# Reading a Nanobody Interface, One Variant at a Time

The target was a helix-turn-helix transcriptional regulator from Cyanophyceae.

Target sequence: MPENKSLTYSQLQQAIDYIHAHLNRDLSLAELASVVNISPTYCASLFKRTMGISPHQYVIQRRVKQANFSSKIYRF

Starting nanobody, numbered sequentially along the chain: QVQLQESGGGLVQAGGSLRLSCAASGNTLSDYAVGWYRQAPGKEREFVAGIRSGGTLYADSVKGRFTISRDNAKNTVYLQMNSLKPEDTAVYYCAAGEHFLEYDYWGQGTQVTVSS

Backbone model:
């Protein structure tokens, strides 16, 4: 089958690195797709097939993890 | 908490094959993304292959030669390495985490040496 089933390792690494570098600002799917040189529609589906979750869900998870790490200071 | 132990490394001639094992204790590997990384002397650690419940991922340099697989009953991930080249010489590390490329748990490594 010629259709892409998942991101390549290189594409996934580029996407992950970009998300981490821009985690605390608005990050659009179009911007992420541009980084990996794929249309936004294909980027979201390929990312989900590779990672098991959408780019949006991944970003939310990373933000929550970052907030939980920071919020441990406030558990007095 | 997951503890990982690699095995199966050794010395092999170019063109040969080895199978590495990554056995886990403390938790079930089937819930994790598991990856193999390697590091040669003087080089940065590099991704080799990964497996999760929905698929596999390979570095371009090993695609078609290496196969990652999982045996849930033994809580073990394997790396079958065929058509080995001197350039594959490295310490191979097993890693586990929630997602591909985000690994929280690492093994101690197993040496693979491919002679000409």
């Amino acid at each position: 089958m010629p259709e892409n089933k998942s991101l390549t390792y290189s594409q996934l690494q580029q996407a992950i690195d970009y998300i981490h570098a821009h985690l605390n600002r608005d990050l659009s799917l179009a911007e992420l797709a541009s980084v990996v040189n794929i249309s936004p529609t294909y980027c979201a589906s390929l990312f989900k097939r590779t990672m098991g979750i959408s780019p949006h869900q991944y970003v939310i998870q990373r933000r929550v993890k970052q907030a939980n790490f920071s919020s441990k200071i406030y558990r007095f | 908490q997951v503890q990982l132990q690699e095995s199966g490394g050794g010395l092999v001639q170019a063109g040969g094959s080895l199978r590495l094992s990554c056995a886990a204790s403390g938790n079930t590997l089937s819930d994790y993304a598991v990856g193999w990384y390697r590091q040669a002397p003087g080089k940065e650690r590099e991704f080799v292959a990964g497996i999760r419940s929905g698929g596999t991922l390979y570095a371009d340099s090993v695609k078609g030669r290496f196969t990652i697989s999982r045996d849930n009953a033994k809580n073990t991930v394997y790396l079958q390495m065929n058509s080995l080249k001197p350039e594959d010489t490295a310490v191979y590390y097993c890693a586990a985490g929630e997602h591909f490329l985000e690994y929280d748990y690492w093994g101690q490594g197993t040496q693979v040496t491919v002679s000409s």

Every structure and every effect on binding described here was computed by a structure prediction model; nothing was measured.

## 1. Arg52, Glu98 and Glu102

The first variant combined p.Arg52Phe in CDR2 with p.Glu98Asp and p.Glu102Val in CDR3. In the baseline, the binder's Arg52 hydrogen-bonded to the backbone of target Arg49 and Thr50 and lay against Met51. Glu98 only grazed target Gln61. Glu102 hydrogen-bonded to target His20 and Tyr58 and formed a salt bridge with Arg62.

The calculation strongly disfavored this variant, so the baseline stood. The model could not place the new side chains reliably. One likely factor is that phenylalanine cannot make the polar contacts arginine made with the target backbone.

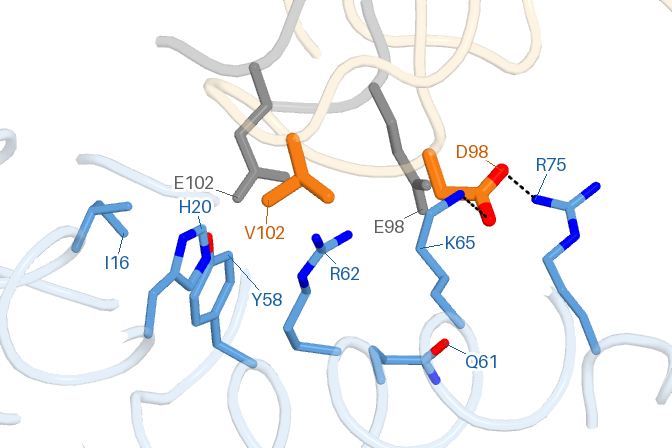
Close-up of p.Glu102Val and p.Glu98Asp, old side chains gray, new ones orange and target residues blue, including His20, Tyr58, Gln61 and Arg62. Throughout, dashed lines are the polar contacts of just the one model drawn; the text counts only contacts that most of the models share.

## 2. Arg52 and Glu102

Next came p.Arg52Asp with p.Glu102Phe, at the same backbone-binding arginine and the same glutamate facing target His20, Tyr58 and Arg62.

Computed binding went down sharply, and the baseline was kept. Again the placement was too uncertain to read new contacts. Aspartate is shorter than arginine and carries the opposite charge, so it probably could not stand in for it.

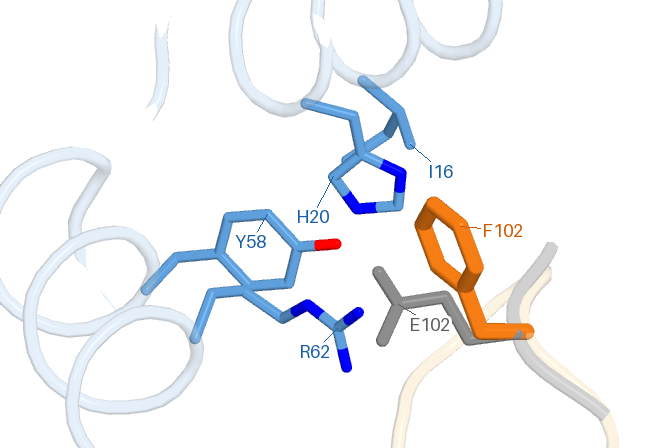
Close-up of p.Glu102Phe, laid onto the earlier design's pose, with target Ile16, His20, Tyr58 and Arg62.

## 3. Leu57, Glu98 and Glu102

This variant left Arg52 alone. It carried p.Leu57Asn in CDR2, where leucine had rested against target Tyr9, plus p.Glu98Gln and p.Glu102Thr in CDR3. Glu98 had little contact with Gln61; Glu102 held its hydrogen bonds and salt bridge.

It ranked far worse than the baseline, which did not change. No dependable new contacts emerged. A polar asparagine is probably a poor substitute for leucine beside the tyrosine ring, though three mutations at once leave the blame shared.

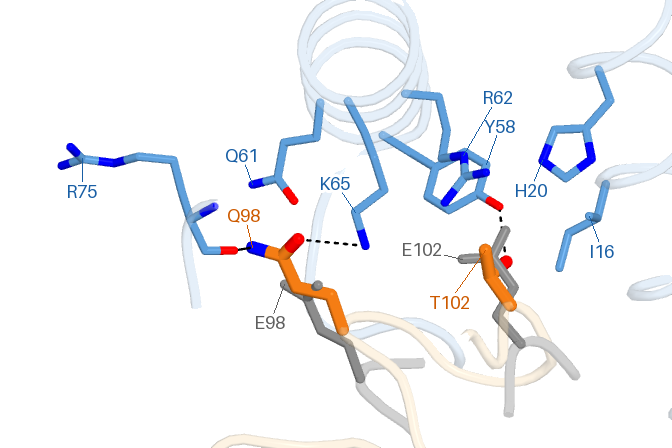
Close-up of p.Glu102Thr and p.Glu98Gln, with target His20, Tyr58, Gln61 and Arg62 among the residues drawn.

## 4. Arg52, Phe100 and Leu101

Here p.Arg52Asn joined two CDR3 mutations, p.Phe100Ile and p.Leu101Ile. Phe100 had covered target Leu12 and Thr50, while Leu101 had nestled among Tyr9, Leu12 and Gln13.

The predicted effect was negative, and the baseline stayed put. Asn52 kept a hydrogen bond to the backbone of Thr50 but lost Arg49 and Met51. Ile100 made only light contact, whereas Ile101 held its neighbors and added Ile16. The shorter reach of asparagine may have contributed.

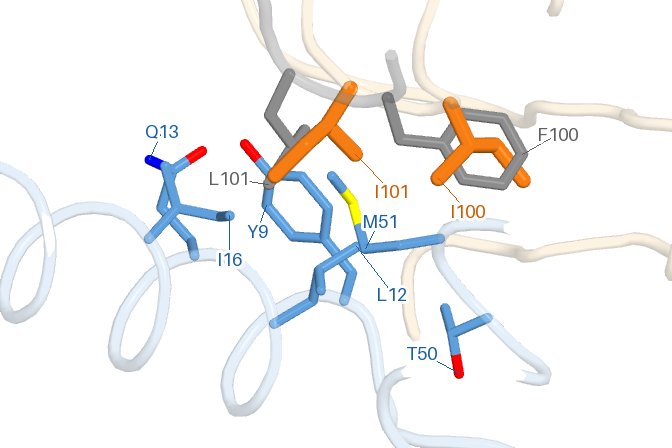
Close-up of p.Leu101Ile and p.Phe100Ile, with target Tyr9, Leu12, Gln13, Ile16, Thr50 and Met51.

## 5. Glu98 and Phe100

The fifth variant paired p.Glu98Lys with p.Phe100Tyr, both in CDR3. The first reversed a charge at the edge of the interface, near Gln61; the second added a hydroxyl to the ring over Leu12 and Thr50.

This one was disfavored by the calculation, so neither mutation was carried forward. Tyr100 kept both of its partners, Leu101 gained Ile16, and Lys98 found no steady contact. The contacts therefore do little to explain the drop. A new positive charge on the side of the target that holds Arg62 and Lys65 is one possible cause.

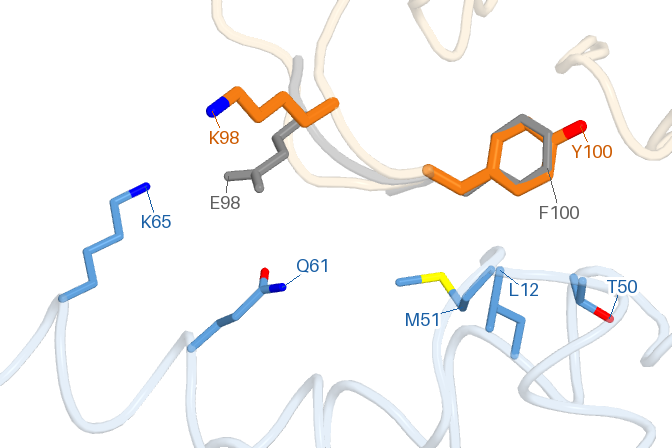
Close-up of p.Phe100Tyr and p.Glu98Lys, with target Leu12, Thr50, Met51, Gln61 and Lys65.

## 6. Glu98 and His99

Now p.Glu98Leu came with p.His99Phe. The binder's His99, in CDR3, had touched target Met51, Ile53 and Tyr58 and hydrogen-bonded to Gln61.

The pair ranked worse, and the baseline remained. Phe99 still covered Met51, Ile53 and Gln61, but its contact with Tyr58 was gone, and Leu98 touched nothing steadily. Phenylalanine's side chain cannot replace histidine's hydrogen bond, which may be part of the answer; the pairing hides how much.

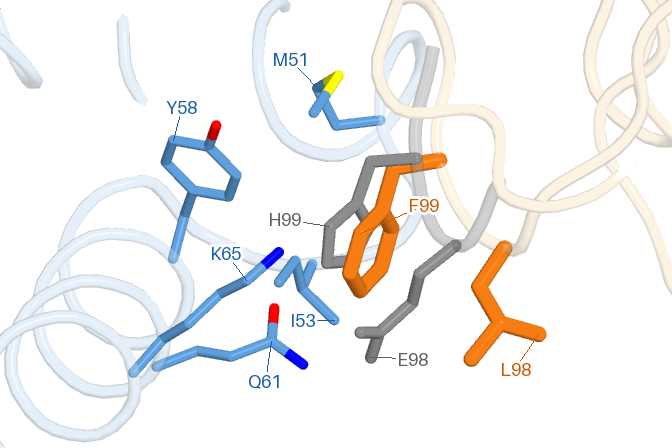
Close-up of p.His99Phe and p.Glu98Leu, with target Met51, Ile53, Tyr58, Gln61 and Lys65.

## 7. Gly55 and Ala59

Attention moved to CDR2, with p.Gly55Val and p.Ala59Gln. Gly55 had no steady target contact, and Ala59 made only slight contact with target Tyr9.

Computed binding went up, and this variant became the new baseline. Val55 made light contacts with target Ser6, Arg49 and Thr50, and Gln59 settled against Tyr9. Both new side chains are larger than the old ones, so extra contact surface is the likely reason. Their separate shares are unknown.

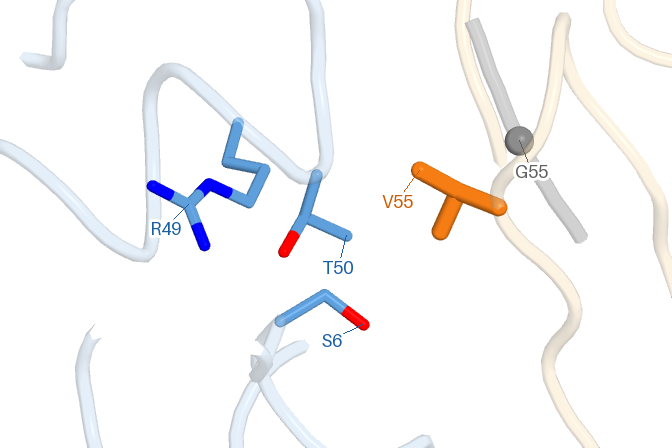
Close-up of p.Gly55Val, with target Ser6, Arg49 and Thr50.

## 8. Arg52 and Leu101

On that new baseline, p.Arg52Trp replaced the backbone-binding arginine, and p.Leu101His replaced the leucine set among Tyr9, Leu12 and Gln13.

The result was a worse rank, and both mutations were dropped. Trp52 was not idle: it lay against Thr50, Met51 and Gly52, and the binder's Leu57 picked up Thr50. His101 hydrogen-bonded to Gln13 and touched Ile16, but left Tyr9 and Leu12. Swapping a nonpolar side chain for a more polar one there probably cost something.

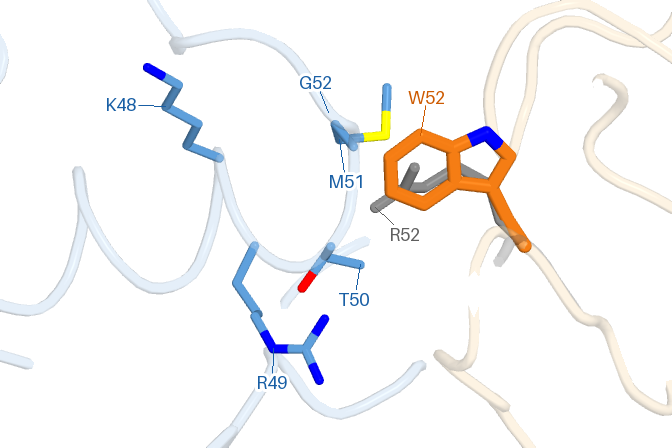
Close-up of p.Arg52Trp, with target Lys48, Arg49, Thr50, Met51 and Gly52.

## 9. Phe100 and Leu101

Two neighbors in CDR3 changed in this variant: p.Phe100Leu, above Leu12 and Thr50, and p.Leu101Phe, in the Tyr9, Leu12 and Gln13 pocket.

The calculation disfavored the exchange, leaving the baseline intact. Leu100 kept Leu12 but lost Thr50; Phe101 kept Tyr9 and Leu12 but lost Gln13. Leu57 gained Thr8. The bulkier phenylalanine may have fitted less well at position 101, although the pair does not isolate it.

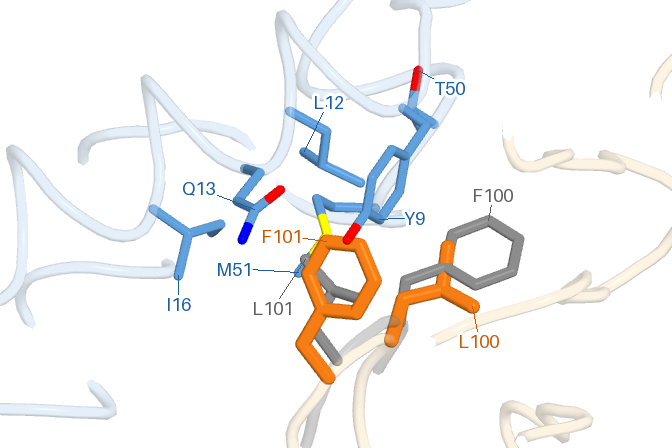
Close-up of p.Leu101Phe and p.Phe100Leu, with target Tyr9, Leu12, Gln13, Ile16, Thr50 and Met51.

## 10. Gly54, His99 and Phe100

This variant carried p.Gly54Asp in CDR2, at a glycine without steady contact, together with p.His99Phe and p.Phe100Leu in CDR3. We had met both CDR3 mutations before, in other company.

The predicted effect was positive, and all three mutations entered the baseline. Asp54 formed a salt bridge with target Arg49. Phe99 spread across Met51, Ile53, Tyr58, Gln61 and Arg62; Leu100 lay on Thr50, and Leu101 reached Ile16. The pairing of opposite charges at Asp54 is a plausible contributor, but no variant tested it alone.

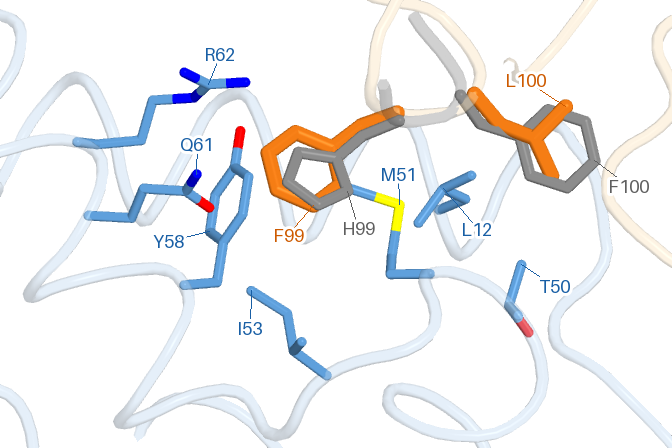
Close-up of p.His99Phe and p.Phe100Leu, with target Leu12, Thr50, Met51, Ile53, Tyr58, Gln61 and Arg62.

## 11. Arg52 and Glu102

Against the updated baseline came p.Arg52Ser and p.Glu102Tyr. Both old residues still held their original contacts: Arg52 on the 49–51 stretch, Glu102 on His20, Tyr58 and Arg62.

Computed binding fell heavily, so the baseline was retained. Ser52 reached nothing steadily. Tyr102 touched His20 and hydrogen-bonded to Arg62, but Leu100 lost Thr50 and Leu101 lost Ile16. Serine is probably too short to do arginine's work.

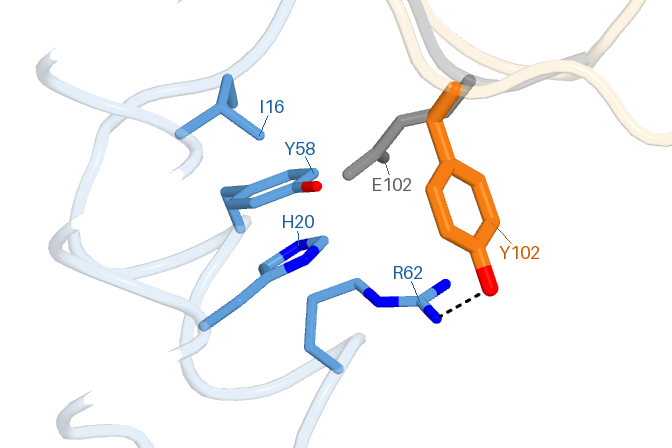
Close-up of p.Glu102Tyr, with target Ile16, His20, Tyr58 and Arg62.

## 12. Arg52, Asp54 and Phe99

Three contact residues changed at once: p.Arg52Tyr, p.Asp54Gln, which removed the charge facing Arg49, and p.Phe99Gly, which removed the ring spread over Met51, Ile53, Tyr58, Gln61 and Arg62.

The variant ranked far below the baseline and was set aside. Its new contacts could not be read with confidence. Glycine has no side chain to cover that surface, a likely part of the loss.

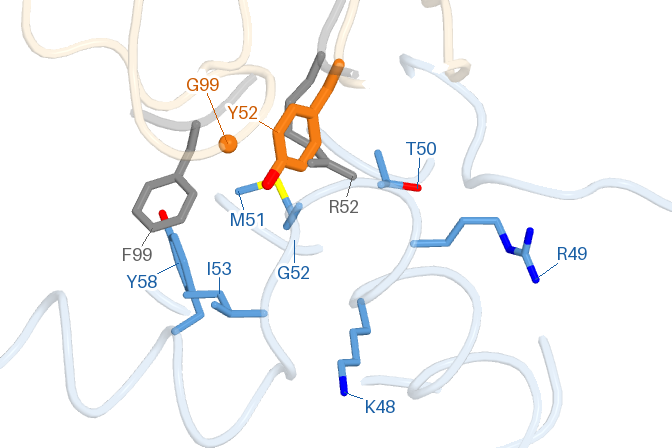
Close-up of p.Arg52Tyr and p.Phe99Gly, with target Arg49, Thr50, Met51, Ile53 and Tyr58 among the residues drawn.

## 13. Val55, Leu57 and Tyr58

All three mutations sat in CDR2: p.Val55Leu, at a valine on target Arg49 and Thr50; p.Leu57Phe, at a leucine on Thr8 and Tyr9; and p.Tyr58Leu, at a binder tyrosine just brushing Tyr9.

A large predicted loss followed, and the baseline held. Leu55 shifted to Ser6, Phe57 to Ser6 and Thr50, and Leu58 lost its contact. Leu100 gained Leu12, but the salt bridge between Asp54 and Arg49 disappeared. The added bulk may have disturbed the loop.

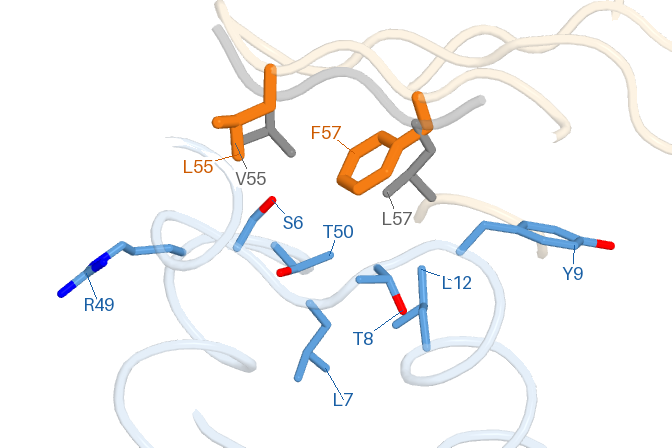
Close-up of p.Leu57Phe and p.Val55Leu, with target Ser6, Leu7, Thr8, Tyr9, Leu12, Arg49 and Thr50.

## 14. Leu57, Phe99 and Leu101

Here p.Leu57Thr, p.Phe99Glu and p.Leu101Met replaced three nonpolar contact residues. Leu101 by now touched Tyr9, Leu12, Gln13 and Ile16.

The calculation disfavored the trio by a wide margin, and nothing was carried forward. No trustworthy placement was available. A charged glutamate probably suited the surface around Met51 and Ile53 poorly, though the other two mutations may also have mattered.

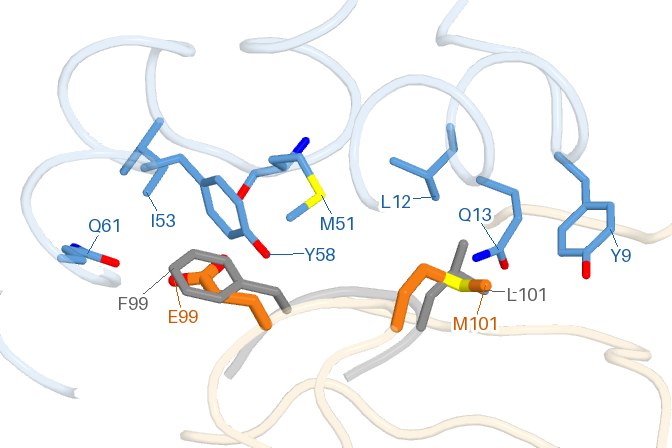
Close-up of p.Phe99Glu and p.Leu101Met, with target Tyr9, Leu12, Gln13, Met51, Ile53, Tyr58 and Gln61.

## 15. Leu57, Tyr58 and Glu102

This variant brought back p.Leu57Phe, now with p.Tyr58Thr beside it and p.Glu102Asp in CDR3, a change that kept the charge but shortened the side chain.

It ranked much worse, and the baseline survived. Phe57 touched Leu7, Thr8, Leu12 and Thr50, and Asp102 kept Tyr58 and Arg62 but not His20. Leu100 gained Leu12, while Leu101 lost Ile16. The binder's Arg52 also came close to target Arg49, where like charges may have repelled each other.

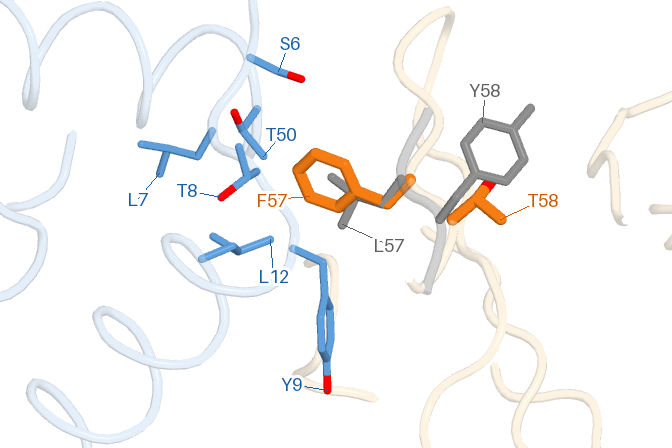
Close-up of p.Leu57Phe and p.Tyr58Thr, with target Ser6, Leu7, Thr8, Tyr9, Leu12 and Thr50.

## 16. Thr56, Leu57 and Leu101

Next were p.Thr56Gly, at a CDR2 residue with faint contact to Ser6; p.Leu57Val, a smaller nonpolar side chain; and p.Leu101Asp, which put a charge among Tyr9, Leu12, Gln13 and Ile16.

The predicted effect was strongly negative, so the baseline did not move. Asp101 gained a salt bridge with Arg62 and a hydrogen bond to Tyr58, yet lost Tyr9, Leu12 and Gln13. Val57 kept only Tyr9, and Asp54 lost Arg49. Burying a charge in a largely nonpolar patch probably outweighed the new polar contacts.

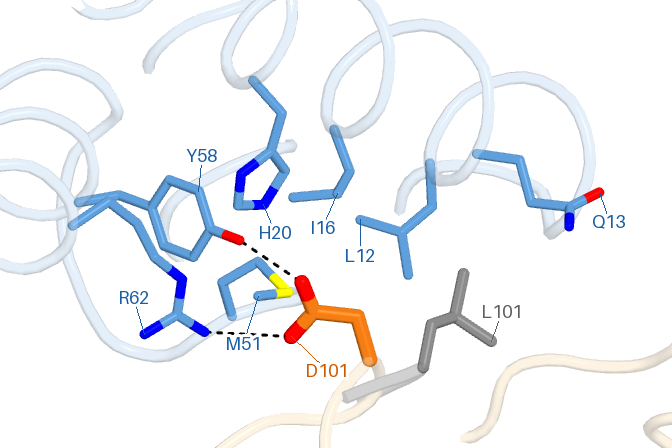
Close-up of p.Leu101Asp, with target Leu12, Gln13, Ile16, His20, Met51, Tyr58 and Arg62.

## 17. Glu98 and Glu102

Two acids became nonpolar through p.Glu98Leu and p.Glu102Val. In this baseline, Glu98 hydrogen-bonded to Gln61, and Glu102 still held His20, Tyr58 and Arg62.

The calculation rated the variant about level with the baseline, which was kept. Leu98 had no steady contact, while Val102 rested on Ile16. That nonpolar contact may have offset some of the lost polar ones.

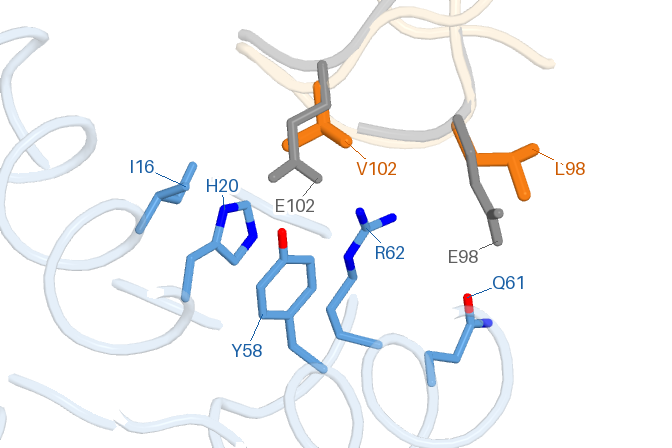
Close-up of p.Glu102Val and p.Glu98Leu, with target Ile16, His20, Tyr58, Gln61 and Arg62.

## 18. Val55 and Asp104

This time p.Val55Leu was paired with p.Asp104Trp, at a CDR3 aspartate that formed a salt bridge with target Lys65.

Computed binding went down, and the baseline remained in place. Leu55 kept Arg49 and Thr50 and added Ser6; Trp104 lay against Lys65. Two salt bridges were lost, however: Asp104 to Lys65 and Asp54 to Arg49. Losing those charge pairs is the likeliest explanation.

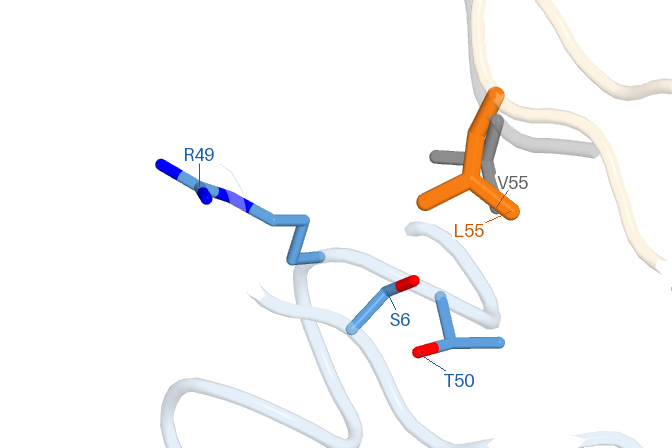
Close-up of p.Val55Leu, with target Ser6, Arg49 and Thr50.

## 19. Asp31 and Tyr58

Finally, p.Asp31Thr changed a CDR1 residue with no steady contact, and p.Tyr58Phe removed the hydroxyl from the binder tyrosine that brushed target Tyr9.

No real change was predicted, so the baseline was not replaced. Thr31 still touched nothing steadily, and Phe58 grazed Tyr9 as before, which fits the flat result.

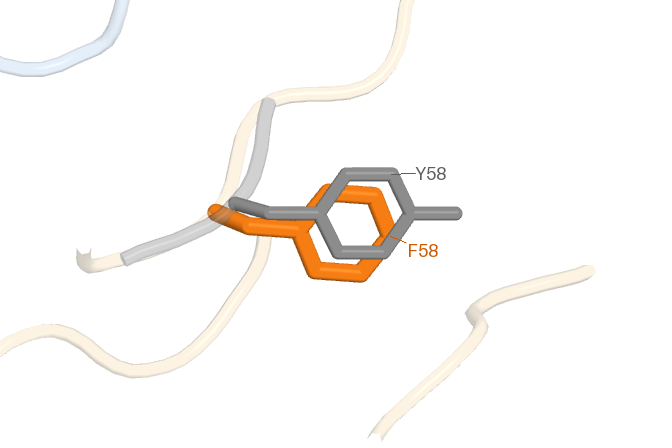
Close-up of p.Tyr58Phe, where no target residue is close enough to be drawn.

## What this target wants from a binder

The best design overall was the tenth variant, predicted to be far better than the start. It carried p.Gly54Asp, p.Gly55Val, p.Ala59Gln, p.His99Phe and p.Phe100Leu, and its modelled interface earned moderate confidence.

Final design: QVQLQESGGGLVQAGGSLRLSCAASGNTLSDYAVGWYRQAPGKEREFVAGIRSDVTLYQDSVKGRFTISRDNAKNTVYLQMNSLKPEDTAVYYCAAGEFLLEYDYWGQGTQVTVSS

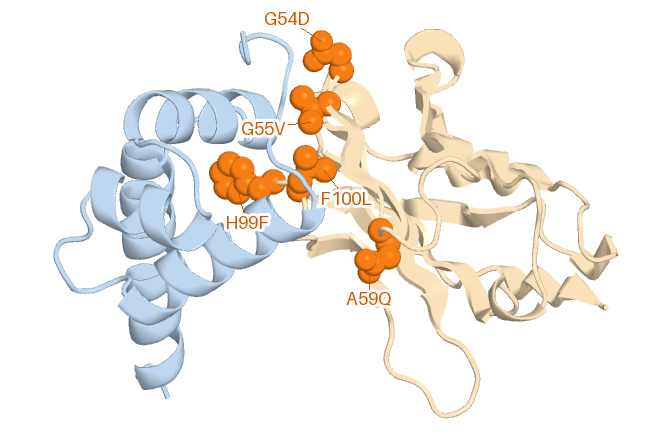
The whole final complex, target pale blue and binder pale orange, with side chains that differ from the start as orange spheres.

Every variant changed at least two residues, so these lessons are what the predictions favor, not proof for single positions.

In CDR2, keep arginine at 52: all six replacements came in losing variants, even tryptophan with its new contacts. Keep leucine at 57, where polar, smaller and bulkier side chains all appeared in large losses. Aspartate at 54 offers a charge partner for target Arg49. Valine at 55 is favored over leucine, which twice coincided with loss of that salt bridge.

In CDR3, position 101 wants leucine against Tyr9, Leu12, Gln13 and Ile16; avoid polar or charged replacements, and expect little from other nonpolar ones. Position 99 suits a broad aromatic ring over Met51, Ile53 and Tyr58, not glycine or glutamate, although phenylalanine also appeared in one losing pair. Leucine at 100 has a similarly mixed record.

Acids at 102 and 104 match target Arg62 and Lys65. Yet losing Glu98 and Glu102 together was predicted to be neutral in the improved design, so treat those two as adaptable. The binder's Tyr58 tolerated phenylalanine, and Asp31 looked equally open to change.